# Substitutions in a minibinder against a cytochrome c domain-containing protein

The target is a cytochrome c domain-containing protein from Pseudomonadota.

Target sequence: MGVSAVHAQNTARPGGEKTASCEQCHGPRGATPVQGLIPKLCGQNAEYLEAQLLEFQDGRRPQPIMHATTNLLSKDIIKQLAVYFANAPCSQK

Starting binder sequence: MRAEVERLRRIIEYLARSAEPDDRYPIAAMRALALVLEMAVDDMEEKGSASREERRKFAENVRLLRRIIREFARRKGLSVPA

All structures and binding changes described here are computational predictions, not measurements.

## Round 1: Leu33 to Ile and Val36 to Ile

Changing Leu33 to Ile and Val36 to Ile in the binder's second helix is predicted to strengthen binding. Residue 33 stays against target Ala68, while residue 36 extends its reach from target Thr69 to Ser21 and Leu72. The backbone of binder Ala32 gains a hydrogen bond to target Ser21, though binder Ala40 loses target Leu72. A closer hydrophobic fit may be responsible, but this round cannot separate the substitutions. Both are carried forward.

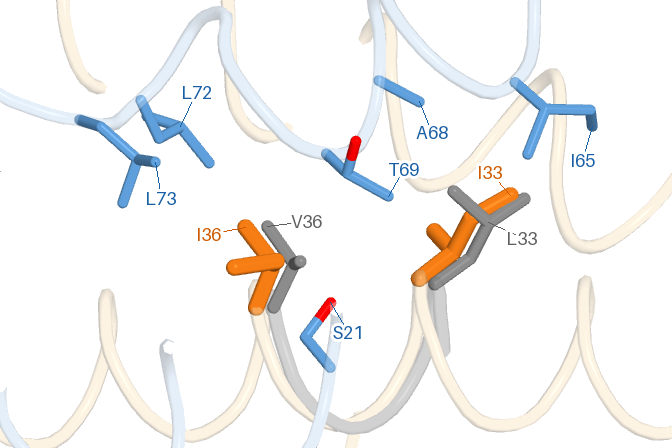
Leu33 to Ile and Val36 to Ile near target Ser21, Ala68, Thr69 and Leu72, with old side chains gray, new ones orange and target residues blue. Each close-up shows one of several predicted models, with close polar atoms joined by dashes; some don't hold up in repeat predictions, and the text doesn't count them.

## Round 2: Phe58 to Trp

Phe58 to Trp, in the binder's third helix, leaves predicted affinity about the same. Either ring only grazes target Leu72, so the larger one apparently finds no extra surface to cover. Phe58 stays.

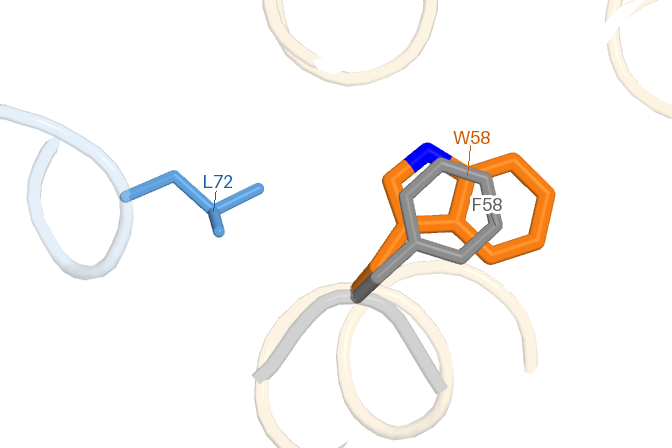
Phe58 to Trp beside target Leu72.

## Round 3: Ile68 to Leu

Binder Ile68 to Leu is predicted to be harmless, with no benefit. This third-helix position makes only glancing contact with target Ile65 before and after, which may be why the branching of its side chain matters little. Ile68 is retained.

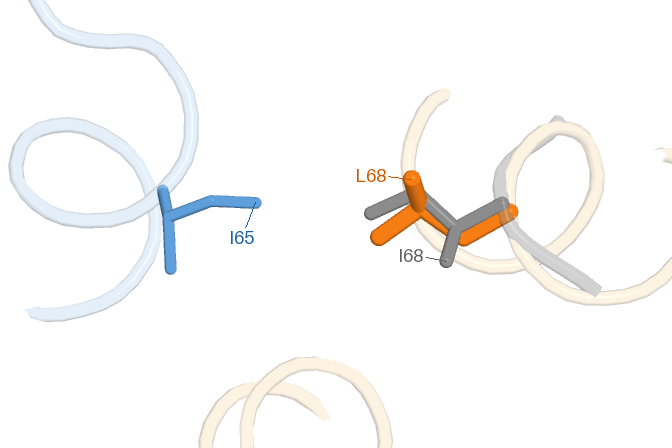
Ile68 to Leu beside target Ile65.

## Round 4: Glu60 to Ala

Replacing binder Glu60 with Ala is not expected to change affinity appreciably. The third helix gives up its hydrogen bond to target His67, and Ala has no lasting contact, while binder Met39 picks up target Leu73. The lost bond may be worth little because water can satisfy the same polar groups. The substitution is not adopted.

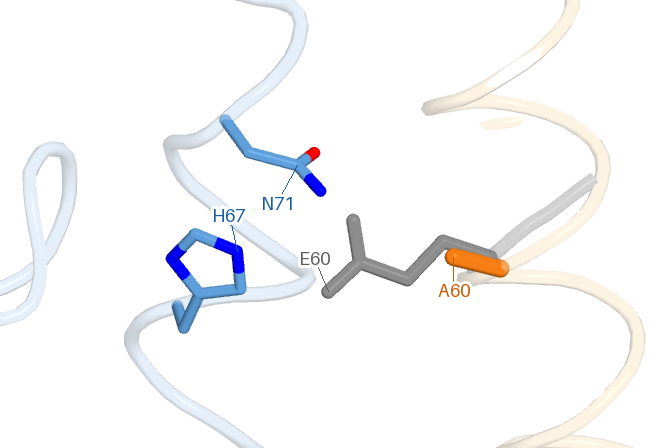
Glu60 to Ala near target His67 and Asn71.

## Round 5: Arg31 to Lys

With binder Arg31 changed to Lys, predicted affinity holds steady. Both long, positive side chains lie against target Gln24 from the second helix, suggesting that this contact does not need the guanidinium group of Arg. Arg31 remains.

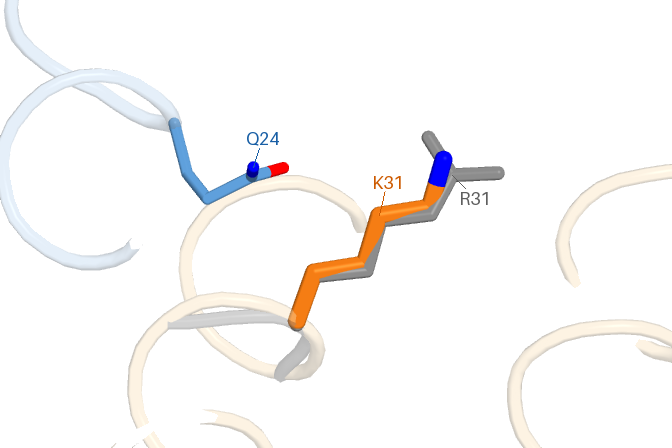
Arg31 to Lys beside target Gln24.

## Round 6: Ala28 to Glu and Ile36 to Met

Ala28 to Glu together with Ile36 to Met is predicted to weaken binding. In the binder's second helix, Ala28 rests against target Gln24 and Cys25, whereas Glu keeps only Gln24. Met36 retains target Ser21 and Thr69 and trades Leu72 for Lys18 and Leu73. Binder Arg31 also loses target Gln24, despite gains elsewhere.

A bulky, charged residue may fit poorly where Ala sits close to the target, or flexible Met may fill its site less well than Ile. Neither substitution is kept.

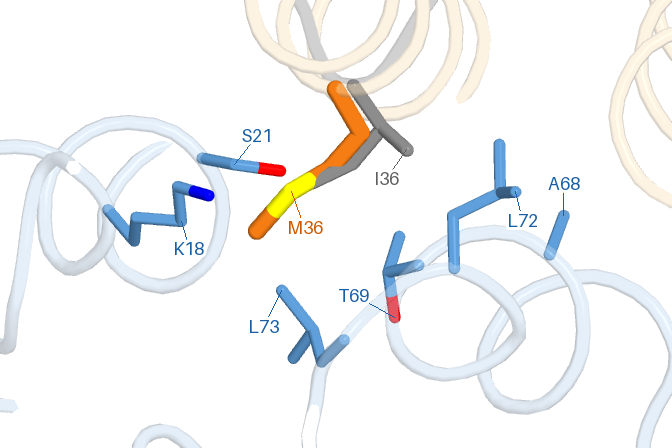
Ile36 to Met among target Lys18, Ser21, Thr69, Leu72 and Leu73.

## Round 7: Asn61 to Val

Predicted affinity falls when binder Asn61 becomes Val. From the third helix, Asn donates or accepts hydrogen bonds with target Asn71 and the backbone of target Ala68. Val touches both residues and Leu72 but cannot make those bonds. Binder Lys57 also loses its bond to the target Asn71 backbone, and binder Leu64 leaves target Pro64.

Although binder Glu60 gains a bond to target Asn71, this patch seems to need the amide of Asn more than added hydrophobic contact. Asn61 stays.

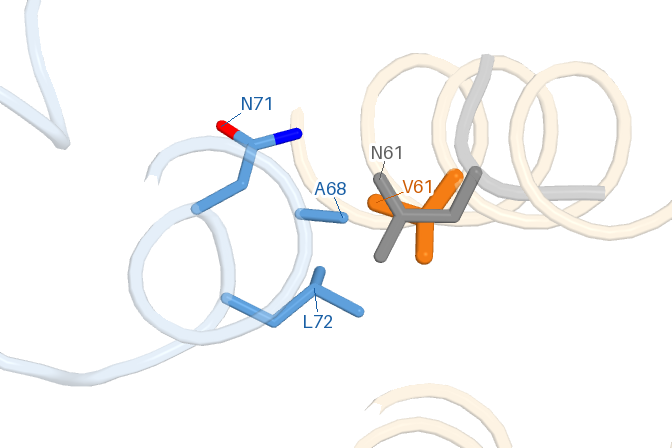
Asn61 to Val near target Ala68, Asn71 and Leu72.

## Round 8: Ala28 to Lys and Ala32 to Gly

Combining binder Ala28 to Lys with Ala32 to Gly is expected to reduce affinity sharply. Lys28 keeps target Gln24 but exchanges Cys25 for Val34. Gly32 preserves the backbone hydrogen bond to target Ser21, yet lacks the methyl group that nestled against Ser21 and Gln24. Binder Arg31 and Leu35 lose target Gln24 and Ala20, respectively.

Extra bulk at 28 could unseat the helix, and Gly could both leave a gap and make the helix less stable. Their shares are unknown, and both are discarded.

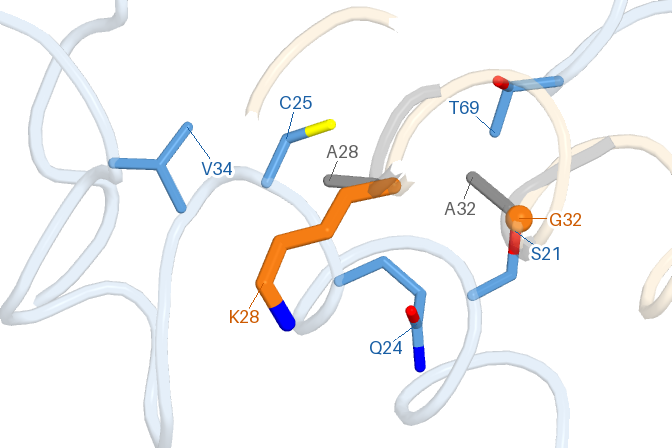
Ala28 to Lys and Ala32 to Gly near target Ser21, Gln24, Cys25 and Val34.

## Round 9: Ile68 to Tyr

Binder Ile68 to Tyr is predicted to be neutral. The ring makes fuller contact with target Ile65, which binder Tyr25 now also reaches, but the contacts do not explain why this brings no gain. As with Leu, the position appears tolerant. The best design so far keeps Ile68.

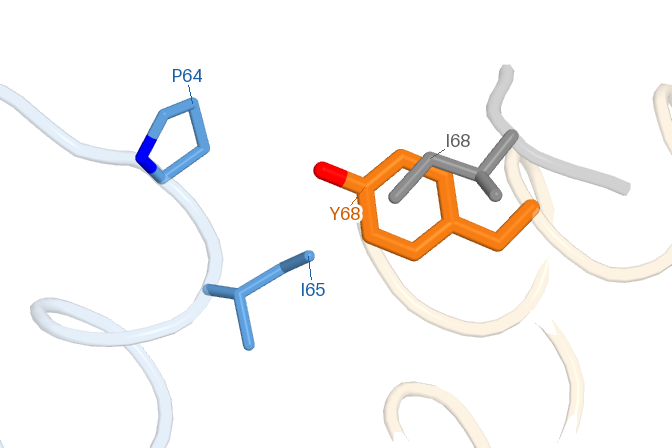
Ile68 to Tyr near target Pro64 and Ile65.

## Round 10: Leu35 to Ile

Predicted affinity neither rises nor falls noticeably with binder Leu35 to Ile. The new side chain covers the same target Ala20, Ser21 and Gln24 and adds Glu17. Either branched hydrophobic residue seems to suit this face of the target helix. Leu35 is retained.

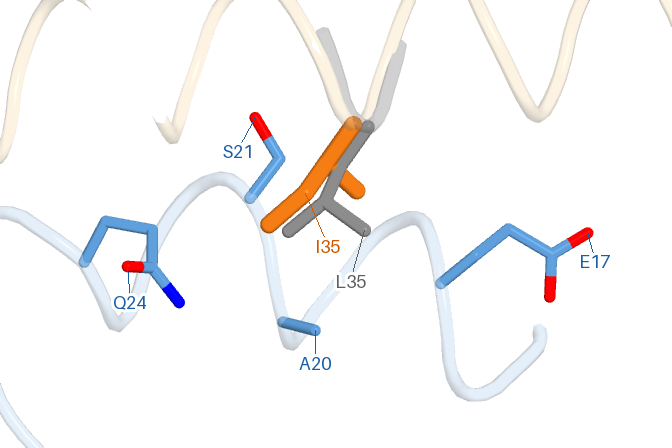
Leu35 to Ile against target Glu17, Ala20, Ser21 and Gln24.

## Round 11: Ala28 to Gln and Leu35 to Asn

The binder substitutions Ala28 to Gln and Leu35 to Asn are predicted to be very harmful together. Gln28 forms hydrogen bonds with the side chain and backbone of target Gln24 but loses Cys25. Asn35 leaves target Ala20 and merely brushes Ser21 and Gln24. The bond from binder Ala32 to target Ser21 also disappears.

The new polar bonds apparently cannot repay the loss of close nonpolar contact. Every larger residue tried at 28 has lost target Cys25, though always alongside a second substitution. The pair is dropped.

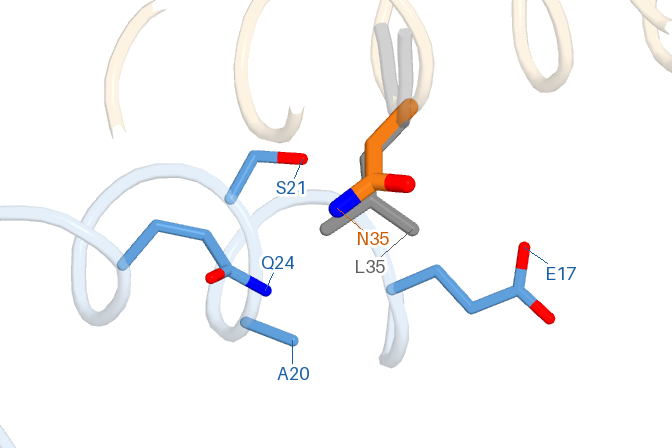
Leu35 to Asn near target Ala20, Ser21 and Gln24.

## Round 12: Arg31 to Tyr

Binder Arg31 to Tyr is expected to have little effect on affinity. The ring leans on target Gln24, as Arg and Lys do, so the position seems to require neither a positive charge nor a particular shape. Arg31 is left in place.

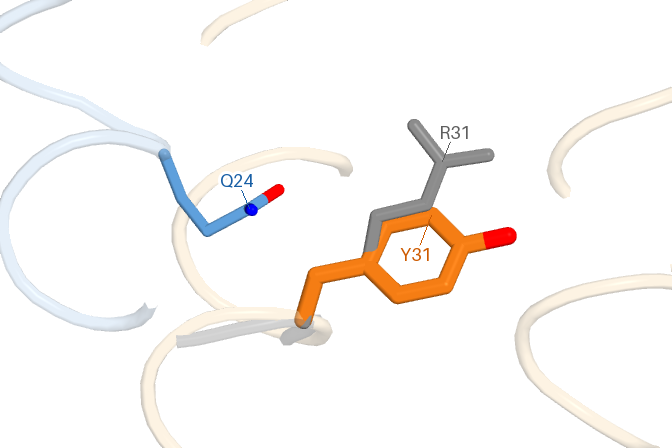
Arg31 to Tyr beside target Gln24.

## Round 13: Met39 to Ala

Predicted affinity rises when binder Met39 is shortened to Ala. Met lies against target Glu17 and Lys18. Ala keeps the Lys18 contact and forms a hydrogen bond to Glu17 through its backbone, while neighbouring binder Glu38 also comes against Glu17. Removing a long, flexible side chain may let this part of the second helix settle closer to the target. Ala39 joins the best design so far.

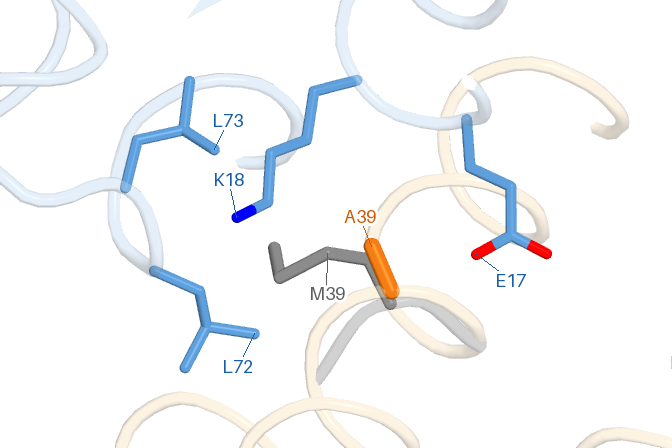
Met39 to Ala near target Glu17 and Lys18.

## Round 14: Leu35 to Lys and Ile36 to Arg

Binder Leu35 to Lys with Ile36 to Arg is predicted to weaken binding greatly. Lys35 still spans target Ala20, Ser21 and Gln24. Arg36 keeps target Thr69 and reaches Leu73, but loses Ser21 and Leu72 and brings its positive charge near target Lys18. Binder Ala28, Ala32 and Glu38 also lose contacts.

Charge repulsion and the cost of shielding charged groups from water are plausible causes, although neither substitution is tested alone. Both are rejected.

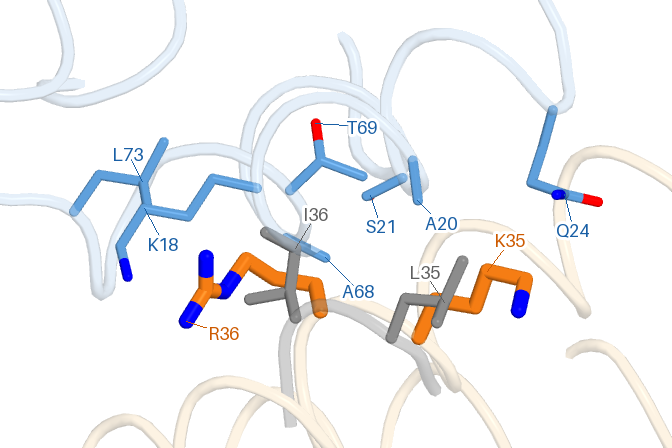
Leu35 to Lys and Ile36 to Arg near target Lys18, Ser21, Gln24 and Thr69.

## Round 15: Pro81 to Asn

Pro81 to Asn, in the binder's C-terminal loop, is predicted to be helpful. Neither residue makes a persistent contact with the target, so the contacts do not explain the gain. Asn81 is carried forward.

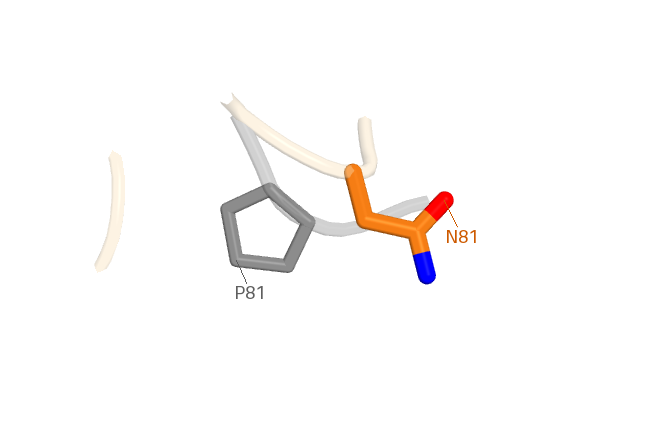
Pro81 to Asn, with no target residue close enough to be drawn.

## Round 16: Ile36 to Val

Returning binder Ile36 to Val leaves predicted affinity essentially unchanged. Val keeps target Thr69 and touches Leu73, giving up Lys18, Ser21 and Leu72. Either residue therefore appears adequate, which cautions against crediting Ile36 alone for round 1, although the binder has changed since then. Ile36 stays.

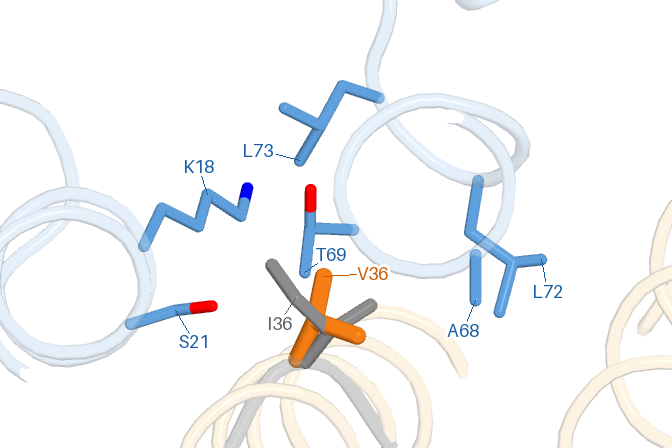
Ile36 to Val among target Lys18, Ser21, Thr69, Leu72 and Leu73.

## Round 17: Tyr25 to Phe

Binder Tyr25 to Phe is predicted to be harmless, without improving binding. From the second helix, Phe retains the contacts with target Cys25, Val34, Gln35 and Ile38 and adds Ile65. The ring, more than the hydroxyl, seems to be what this largely hydrophobic patch uses. Tyr25 is kept.

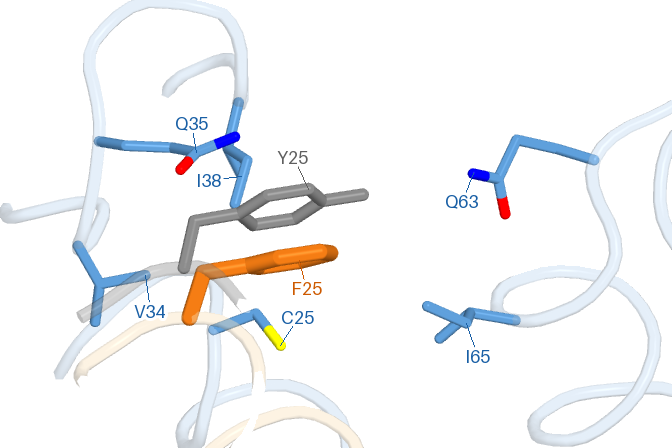
Tyr25 to Phe among target Cys25, Val34, Gln35, Ile38 and Ile65.

## Round 18: Arg24 to Lys and Glu38 to Gly

Little change in affinity is expected from binder Arg24 to Lys with Glu38 to Gly. Both Arg and Lys only skim target Val34. Gly38 removes a negative charge near target Glu17 but also most of the contact with it, and binder Ala40 regains target Leu72. These effects may cancel, or each may be small. Neither substitution is adopted.

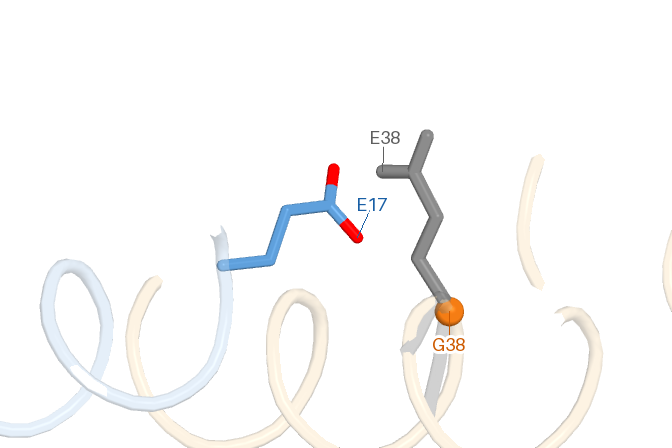
Glu38 to Gly beside target Glu17.

## Round 19: Glu38 to Lys and Asp42 to Ala

Binder Glu38 to Lys and Asp42 to Ala are together predicted to be neutral. They remove the negative charges near target Glu17, and Lys38 forms a salt bridge with it, while Ala42 has no regular contact. However, binder Ala39 loses its backbone hydrogen bond to target Glu17. That loss may offset the better charge pairing, or charge may matter little here. The best design so far is unchanged.

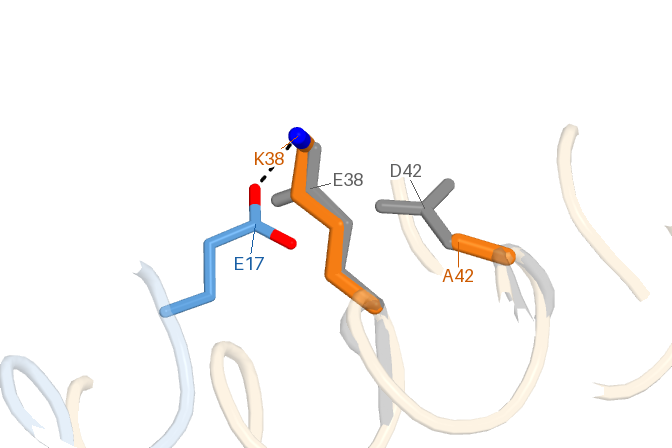
Glu38 to Lys and Asp42 to Ala near target Glu17.

## The final design

The best design overall comes from round 15 and carries Leu33 to Ile, Val36 to Ile, Met39 to Ala and Pro81 to Asn. It is predicted to bind far more strongly than the starting design, with a confidently modelled interface.

Final binder sequence: MRAEVERLRRIIEYLARSAEPDDRYPIAAMRAIALILEAAVDDMEEKGSASREERRKFAENVRLLRRIIREFARRKGLSVNA

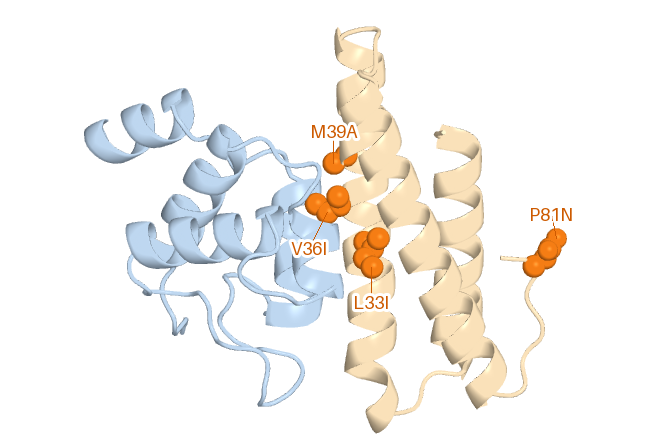
The whole final complex, with the target pale blue, the binder pale orange and the side chains that differ from the start as orange spheres.

## What the predictions favor against this target

The predictions favor a second helix that lies close to the target through small and hydrophobic side chains. Binder position 25 takes Tyr or Phe against target Cys25, Val34, Gln35 and Ile38. Ala suits binder positions 28 and 32, facing target Ser21, Gln24 and Cys25, and outperforms Met at 39, beside target Glu17 and Lys18. Branched hydrophobic residues suit the positions between: Ile at 33 against target Ala68, Leu or Ile at 35, and Ile or Val at 36 against target Thr69.

On the third helix, the predictions favor polar Asn61, bonded to target Ala68 and Asn71. Binder Lys57 also bonds to target Asn71, and binder Asp43 pairs with target Lys18, but neither was varied. Binder positions 31, 58, 60 and 68 tolerate the replacements tried, easing the charge conflict at target Glu17 brings no predicted gain, and the preference for Asn81 is unexplained.

The clearest change to avoid is Val in place of binder Asn61. The predictions also disfavor designs with larger polar or charged residues at 28, Gly at 32, Asn or Lys at 35, and Met or Arg at 36, although those substitutions were tested only in pairs.